The binder covers a stretch of β-sheet and its adjoining loops on a bacterial L-rhamnose mutarotase. This surface is rich in aromatic and aliphatic side chains, with several charged and polar groups among them, and a 66-residue minibinder lays two helices across it.

Target sequence: MKSMSPVGSVLKLRPNCYEEYKRRHDGLWPELADLMRENGINMVIYRFEDFIFCYGTAPSDEMWERVNRHSISQRWNEYMKDVLETDKEGKLIVHRLNQAFCFGDFP

Starting binder: GLSPSERLLQEAAETLRRAAERGDLEIVADEEPTDQEIVDELAAYLVAGARKKGKPVLVMPPRPKQ

Co-folded model of the target and the binder:
């Protein structure tokens, strides 16, 4: 099986923003979806209270970097800043997770 | 002071500990888990799709002994 590059992260919603957060993802921009598909990205996002847990995989770290550098991804991140907490410099606050266990078809 | 990422982790872990105190989930550990360990284990639980009937049970792996 091919090696995969998993990434887990947690972000925090701004107050009362889950419904808008979900609506935006339900209407994910077609250009962004195409970029993710072309680079082999899989992603699932879960909510617990005000926290968003994101788990994604890519075939390699290079594929993640390609997606993350792309202007459409940067525009998506800017778009999401009014529903997710940002630091004093206006950057999204993201905390990386450590993978404690993996079984089955997850990398 | 804590960085924004470290503050977010602290807040997430506090939220999970309070949820455990309320009985909305259970944390099982040999030693008091760190903030990172708690949040990592919830993330693993969610990603595995294990929505068992009843509340989540987070079982912390034992730490290596020195």
């Amino acid at each position: 099986m091919k090696s995969m590059s998993p990434v887990g992260s947690v972000l925090k919603l701004r107050p009362n923003c889950y419904e808008e957060y979900k609506r935006r993802h339900d209407g994910l921009w077609p250009e962004l979806a195409d970029l993710m598909r072309e680079n082999g990205i899989n992603m699932v996002i879960y909510r617990f209270e005000d926290f968003i847990f994101c788990y994604g995989t890519a075939p390699s770290d290079e594929m993640w970097e390609r997606v993350n550098r792309h202007s459409i991804s940067q525009r998506w991140n800017e778009y999401m800043k009014d529903v997710l907490e940002t630091d004093k410099e206006g950057k999204l606050i993201v905390h990386r997770l450590n993978q404690a266990f993996c079984f089955g078809d997850f990398p | 002071g804590l960085s924004p990422s470290e503050r977010l982790l602290q807040e997430a872990a506090e939220t999970l500990r309070r949820a455990a105190e309320r009985g909305d989930l259970e944390i099982v550990a040999d030693e008091e888990p760190t903030d990172q360990e708690i949040v990592d284990e919830l993330a693993a639980y969610l990603v595995a799709g294990a929505r068992k009937k009843g509340k989540p049970v987070l079982v912390m792996p034992p730490r290596p002994k020195q």

All structures and effects here are computed, not measured, each outcome reflecting a model's assessment of the predicted interface.

The Leu42Phe variant is predicted to bind the target better than the starting binder. In the second helix, both the old leucine and the new phenylalanine rest against the target's Phe48 and Phe53, so the aromatic ring probably fits the same site more fully. Elsewhere, binder Glu11 meets target Phe51, and binder Ala43 parts from target Leu97. This becomes the working design, on which further changes are made.

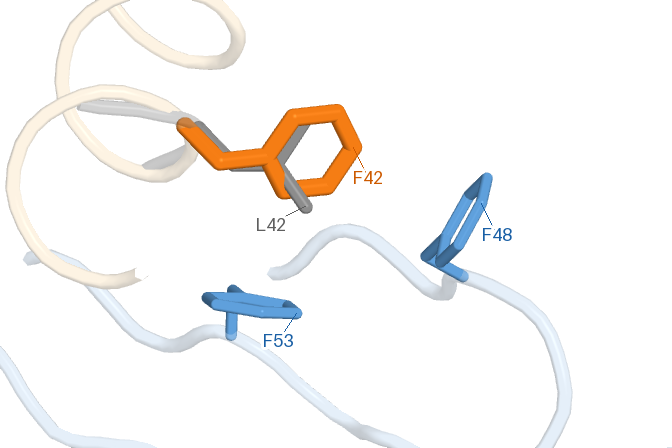
Leu42Phe, with the old side chain in gray, the new one in orange, and the target's Phe48 and Phe53 in blue. Throughout, dashed lines are the polar contacts of just the one model drawn; the text goes by what most predictions agree on, which may be fewer bonds.

With Glu11Met + Leu16Arg + Ala50Met, predicted binding falls steeply, and the variant is set aside. It cannot be placed on the target with confidence, so its contacts are unknown. The first helix gives up a salt bridge to target Lys12 and puts a charge where leucine lay against target Phe48. Either could be costly, though neither can be separated from the change at loop position 50.

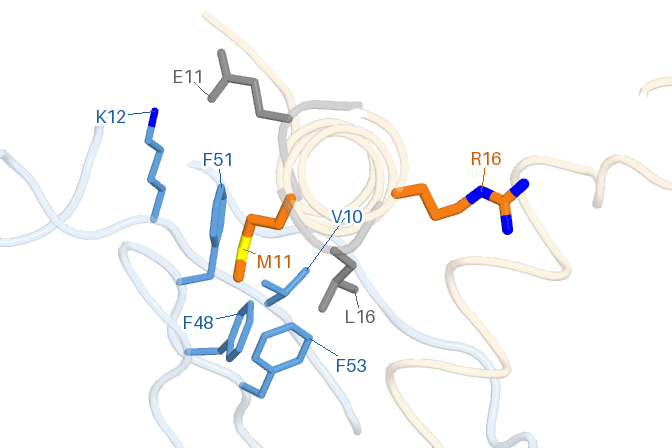
Glu11Met and Leu16Arg laid onto the earlier design's pose, near target Lys12, Phe48 and Phe51.

Ala12Tyr + Val47Asp greatly lowers modelled affinity and is dropped. Again no reliable arrangement emerges. In the working design, Ala12 sits against target Phe51, and Val47 against target Tyr55 and Phe106. Tyrosine may be too large for the first site, while the second would offer a carboxylate little in return for its lost water.

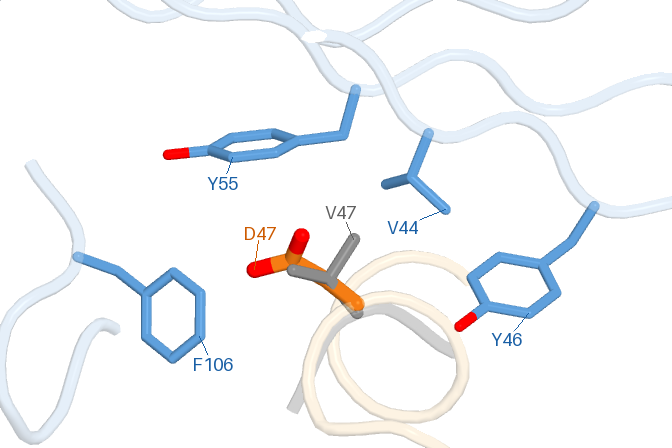
Val47Asp beside target Val44, Tyr46, Tyr55 and Phe106.

Against the working design, Leu8Gln is predicted to make a poorer binder. This first-helix leucine nestles among target Val10, Leu11, Lys12, Phe51 and Ile93. Glutamine forms hydrogen bonds to the backbone of Val10 and Ile93 but loses the packing against Val10 and Phe51. The new bonds apparently do not repay the lost nonpolar contact, and leucine stays.

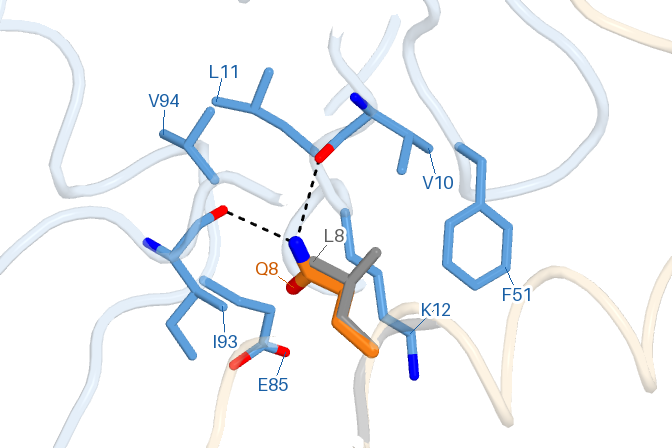
Leu8Gln among target Val10, Leu11, Lys12, Phe51 and Ile93.

In the presence of Leu9Met, computed binding appears enhanced. Either side chain reaches from the first helix to target His95, but flexible methionine may follow the ring more closely. Binder Ser5 exchanges its hydrogen bonds to target Val94 and His95 for packing against His95, and binder Ala43 regains target Leu97. Met9 is carried forward.

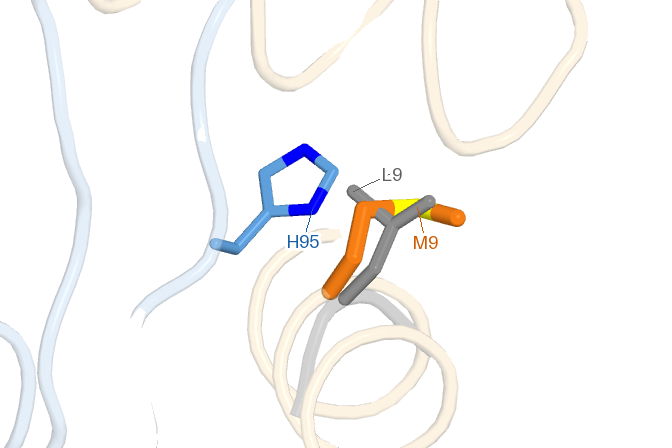
Leu9Met beside target His95.

The variant Thr15Ala + Glu41Met + Ala43His is expected to bind more strongly than the working design. In the second helix, His43 keeps alanine's contacts with target Phe53 and Leu97, reaches Tyr55, and hydrogen-bonds to the backbone of Cys54. Binder Met41 settles against target Ala100, which glutamate only grazed. In the first helix, Ala15 retains target Phe51 but releases Phe48 and Glu49. The histidine is a plausible source of the gain, but its share is not isolated. All three changes are kept.

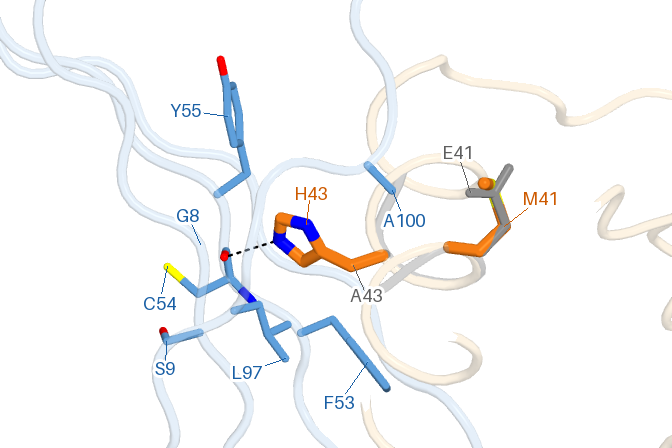
Ala43His and Glu41Met with target Phe53, Cys54, Tyr55, Leu97 and Ala100.

Asp40Tyr + Ala44Tyr + Val47Phe is predicted to leave the binder less able to hold the target. Along the second helix, Tyr40 abandons aspartate's hydrogen bonds to target Asn98 for the backbone of Ala100 and Phe101. Binder Tyr44 keeps target Phe101 but loses Ala100, and binder Phe47 spreads over the sheet while leaving target Phe106. Binder Gln36 also loses its hydrogen bond to target His95. Three new rings may shift the helix from its seat, and none is retained.

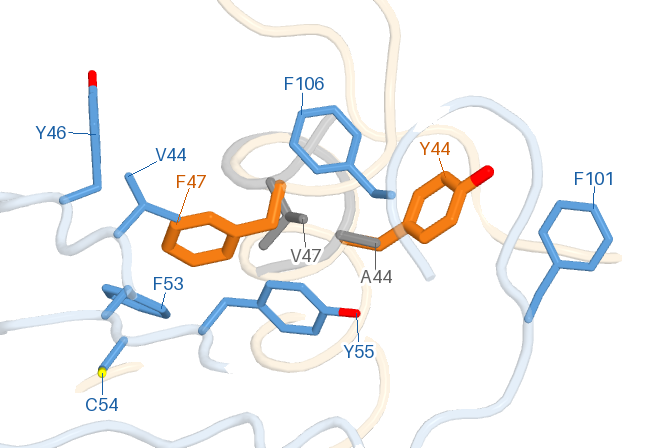
Val47Phe and Ala44Tyr near target Tyr46, Phe53, Tyr55, Phe101 and Phe106.

With Val47Ile, predicted binding stays about where it was. Isoleucine preserves the contacts with target Tyr55 and Phe106 and adds Tyr46, while the backbone of binder Leu46 loses its hydrogen bond to that same Tyr46. Gain and loss may cancel, and valine remains.

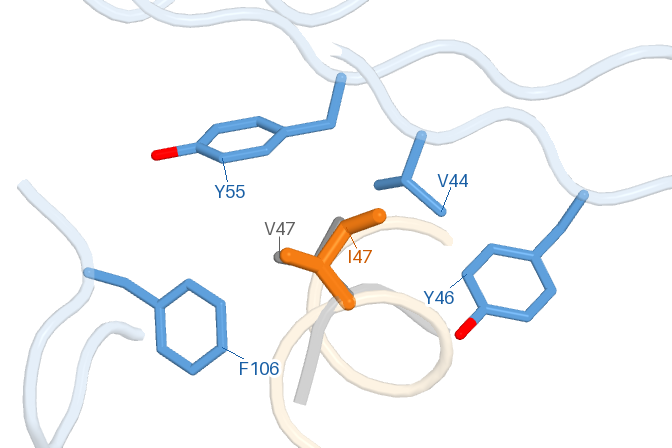
Val47Ile beside target Tyr46, Tyr55 and Phe106.

Glu6Asp + Ala12Val + Ala15Leu sharply reduces computed affinity and is discarded. All three lie in the first helix, where position 6 only brushes target His95 before and after. Both enlarged side chains still meet target Phe51, and the valine adds Phe53. Farther along, however, binder Ala19 leaves target Phe48 and binder Arg22 loses its salt bridge to target Glu49, suggesting that the extra bulk props this end of the helix away.

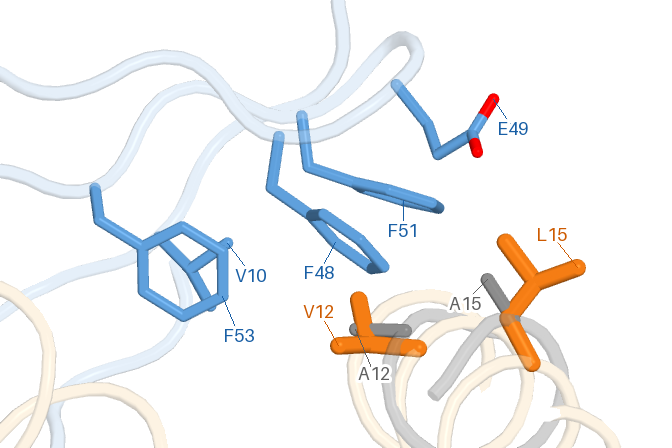
Ala15Leu and Ala12Val with target Phe48, Glu49, Phe51 and Phe53.

Compared with the working design, Met60Leu is predicted to leave binding essentially unchanged. The position lies in a binder strand, where neither side chain makes lasting contact with the target. The change is not adopted.

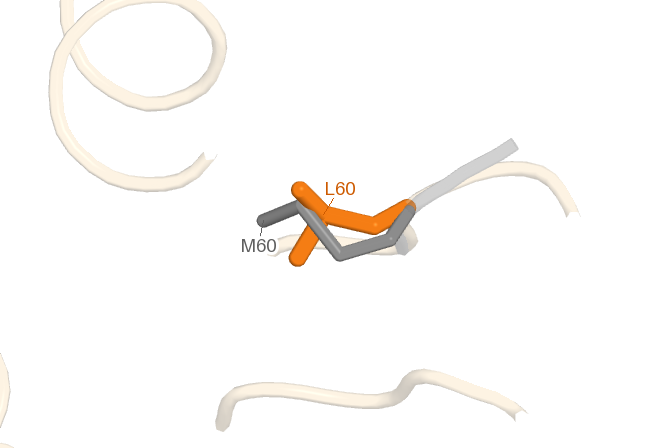
Met60Leu, with no target residue close enough to be drawn.

With Pro4His + Ala19Val + Asp40Gln present, modelled binding appears much diminished, and the working design stands. Binder position 4 still touches target Asp87 and Ile93, and position 19 still touches target Phe48. Binder Gln40 reaches target Leu97 and bonds to the backbone of Asn98, but no longer to its side chain. The binder's Arg22, Gln36 and Val39 lose their respective links to target Glu49, His95 and Leu97, so the larger residues may unsettle both helices.

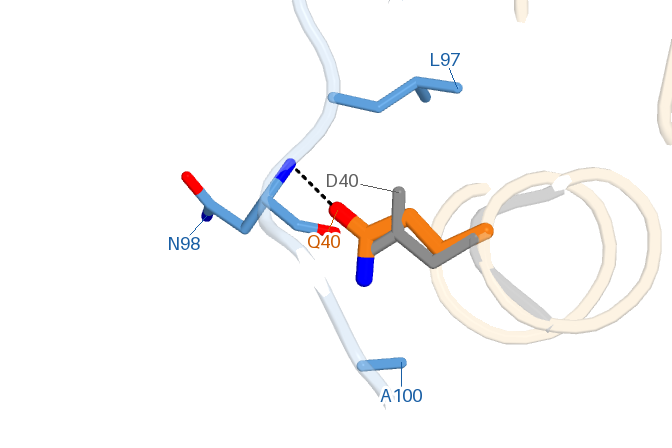
Asp40Gln beside target Leu97, Asn98 and Ala100.

The Pro4Lys variant is expected to bind more weakly than the working design. Near the start of the first helix, proline leans on target Asp87 and Ile93. Lysine keeps only Ile93 and forms no salt bridge with the aspartate, while binder Ala15 and Met41 slip from target Phe51 and Ala100. Proline's compact, rigid ring may help position the helix, and it stays.

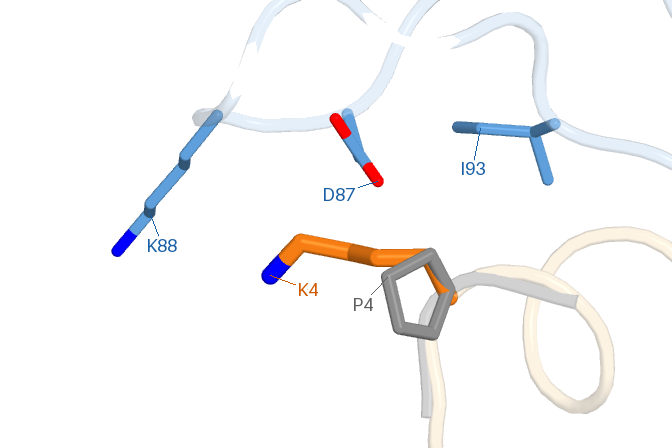
Pro4Lys near target Asp87, Lys88 and Ile93.

Val39Ile + Phe42Tyr is predicted to leave the binder about as able to bind as before. In the second helix, Ile39 keeps target Leu97 but loses Phe53, while Tyr42 holds the same target pair as phenylalanine, Phe48 and Phe53. These conservative changes seem tolerated, but neither is taken up.

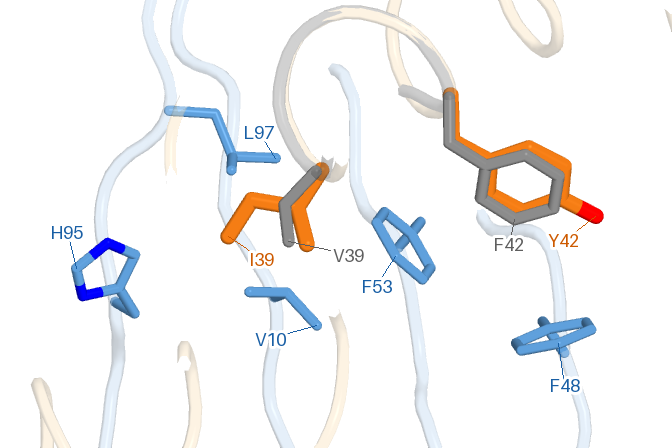
Val39Ile and Phe42Tyr with target Phe48, Phe53, His95 and Leu97.

With Asp40Ser + His43Met, computed binding holds roughly level. Serine gives up the hydrogen bonds to target Asn98. Methionine loses histidine's bond to target Cys54 and its contact with Tyr55, but lies against Gly8, Phe53, Cys54 and Leu97. Nonpolar packing may compensate, or those bonds may contribute little overall. The working design keeps Asp40 and His43.

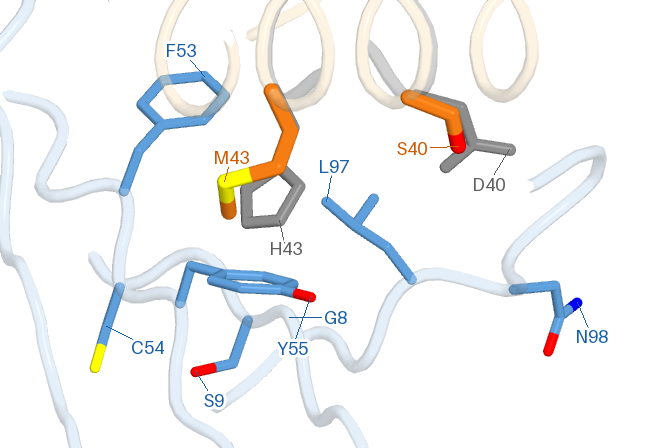
His43Met and Asp40Ser with target Gly8, Phe53, Cys54, Leu97 and Asn98.

Arg22Met + Ala44Met lowers predicted affinity and is not kept. Methionine at binder position 22 cannot replace the salt bridge to target Glu49, and at position 44 it touches target Phe101 but no longer Ala100. Binder Ala15 and Ala19 also lose their aromatic partners, as might happen if the salt bridge helps fasten the first helix.

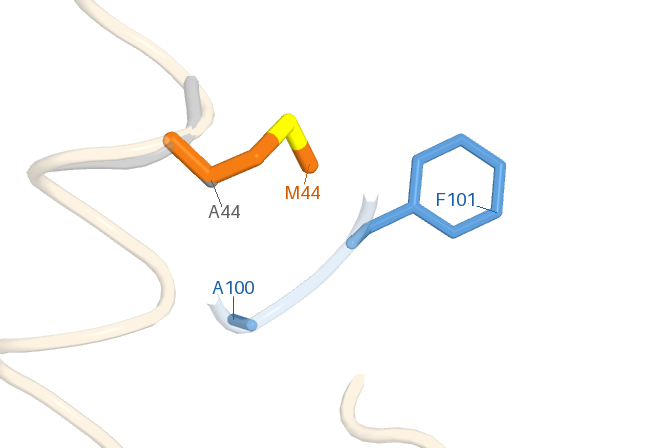
Ala44Met beside target Ala100 and Phe101.

Against the working design, Ala50Leu + Arg51Phe is predicted to make a better binder. In the loop after the second helix, Leu50 reaches target Phe101, whereas alanine had no consistent partner. Binder Arg51 only skimmed target Tyr46, and its replacement makes no stable contact. The new hydrophobic patch is the visible gain, although the pair alone cannot assign credit. Both changes are carried forward.

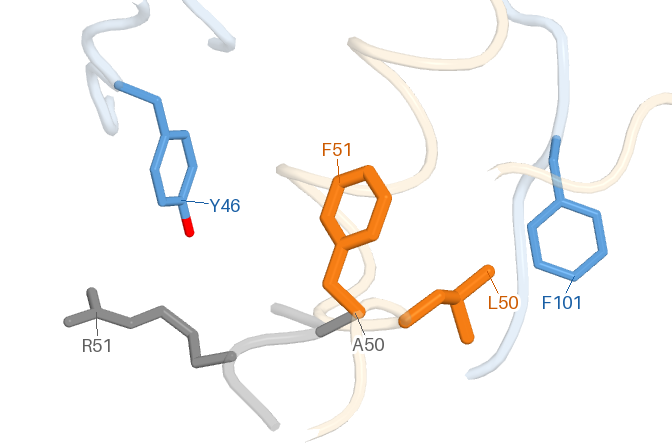
Ala50Leu and Arg51Phe near target Tyr46 and Phe101.

In the presence of Leu50Gly, modelled binding appears diminished. The contact with target Phe101 vanishes while binder Phe51 is still present, which supports a contribution from the leucine itself. Glycine may also loosen the loop. Leucine is retained.

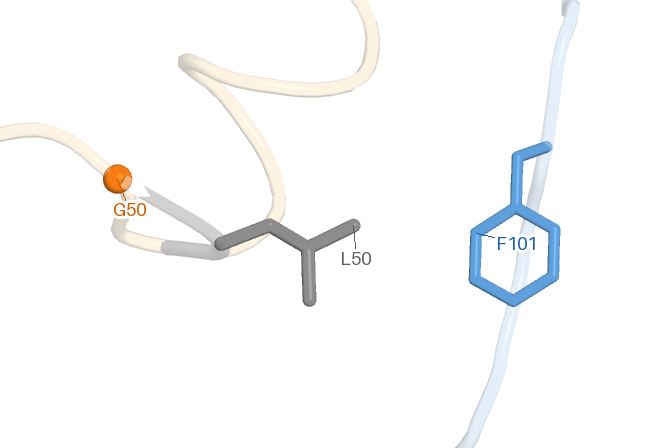
Leu50Gly beside target Phe101.

The variant Asp40Trp + Leu46Gln is expected to bind far more weakly than the working design. Tryptophan leaves target Asn98 for Ala100, and binder Gln36 and Val39 disengage from target His95 and Leu97. Binder Gln46 keeps leucine's contacts with target Tyr46 and Phe53, but presents a polar amide to those rings. Bulk at one site and polarity at the other may both count, and neither change is kept.

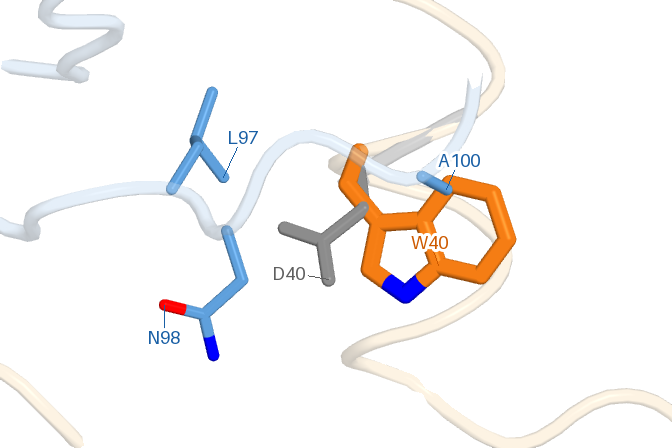
Asp40Trp near target Leu97, Asn98 and Ala100.

The best design overall carries Leu9Met + Thr15Ala + Glu41Met + Leu42Phe + Ala43His + Ala50Leu + Arg51Phe. It is predicted to bind far better than the starting binder, through a confidently modelled interface.

Final sequence: GLSPSERLMQEAAEALRRAAERGDLEIVADEEPTDQEIVDMFHAYLVAGLFKKGKPVLVMPPRPKQ

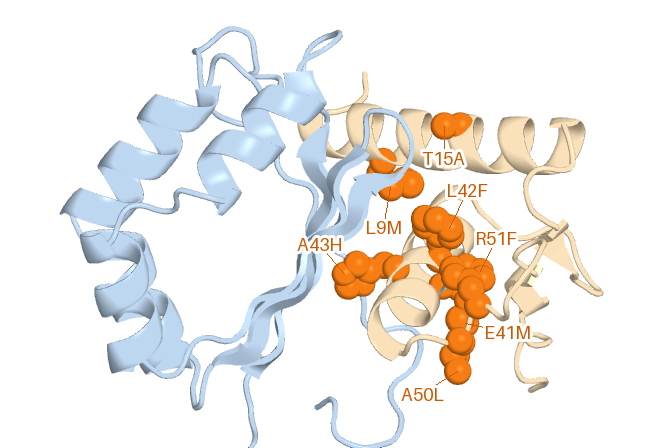
The whole final complex, with the target in pale blue, the binder in pale orange, and side chains that differ from the start as orange spheres.

On this target, the predictions favor closely fitted, mostly nonpolar side chains over the sheet. The binder's first helix does best with leucine at 8 in the patch around target Val10 and Ile93, and methionine at 9 against target His95. The second calls for an aromatic ring at 42 against target Phe48 and Phe53, and accommodates histidine or methionine at 43, methionine at 41, and aliphatic residues at 39, 46 and 47. Leucine at 50 extends the cover to target Phe101. Toward the edges, the favored designs keep binder Pro4 and the salt bridges from binder Glu11 and Arg22 to target Lys12 and Glu49.

The predictions disfavor glutamine at binder position 8, lysine at 4 and glycine at 50. Less certainly, because the changes come in combinations, they argue against polar or charged residues at 16, 46 and 47, and against enlarging the alanines at 12, 15, 19 and 44 or the aspartate at 40. Added bulk at these positions can make new local contacts, but it tends to come with losses elsewhere along the helices.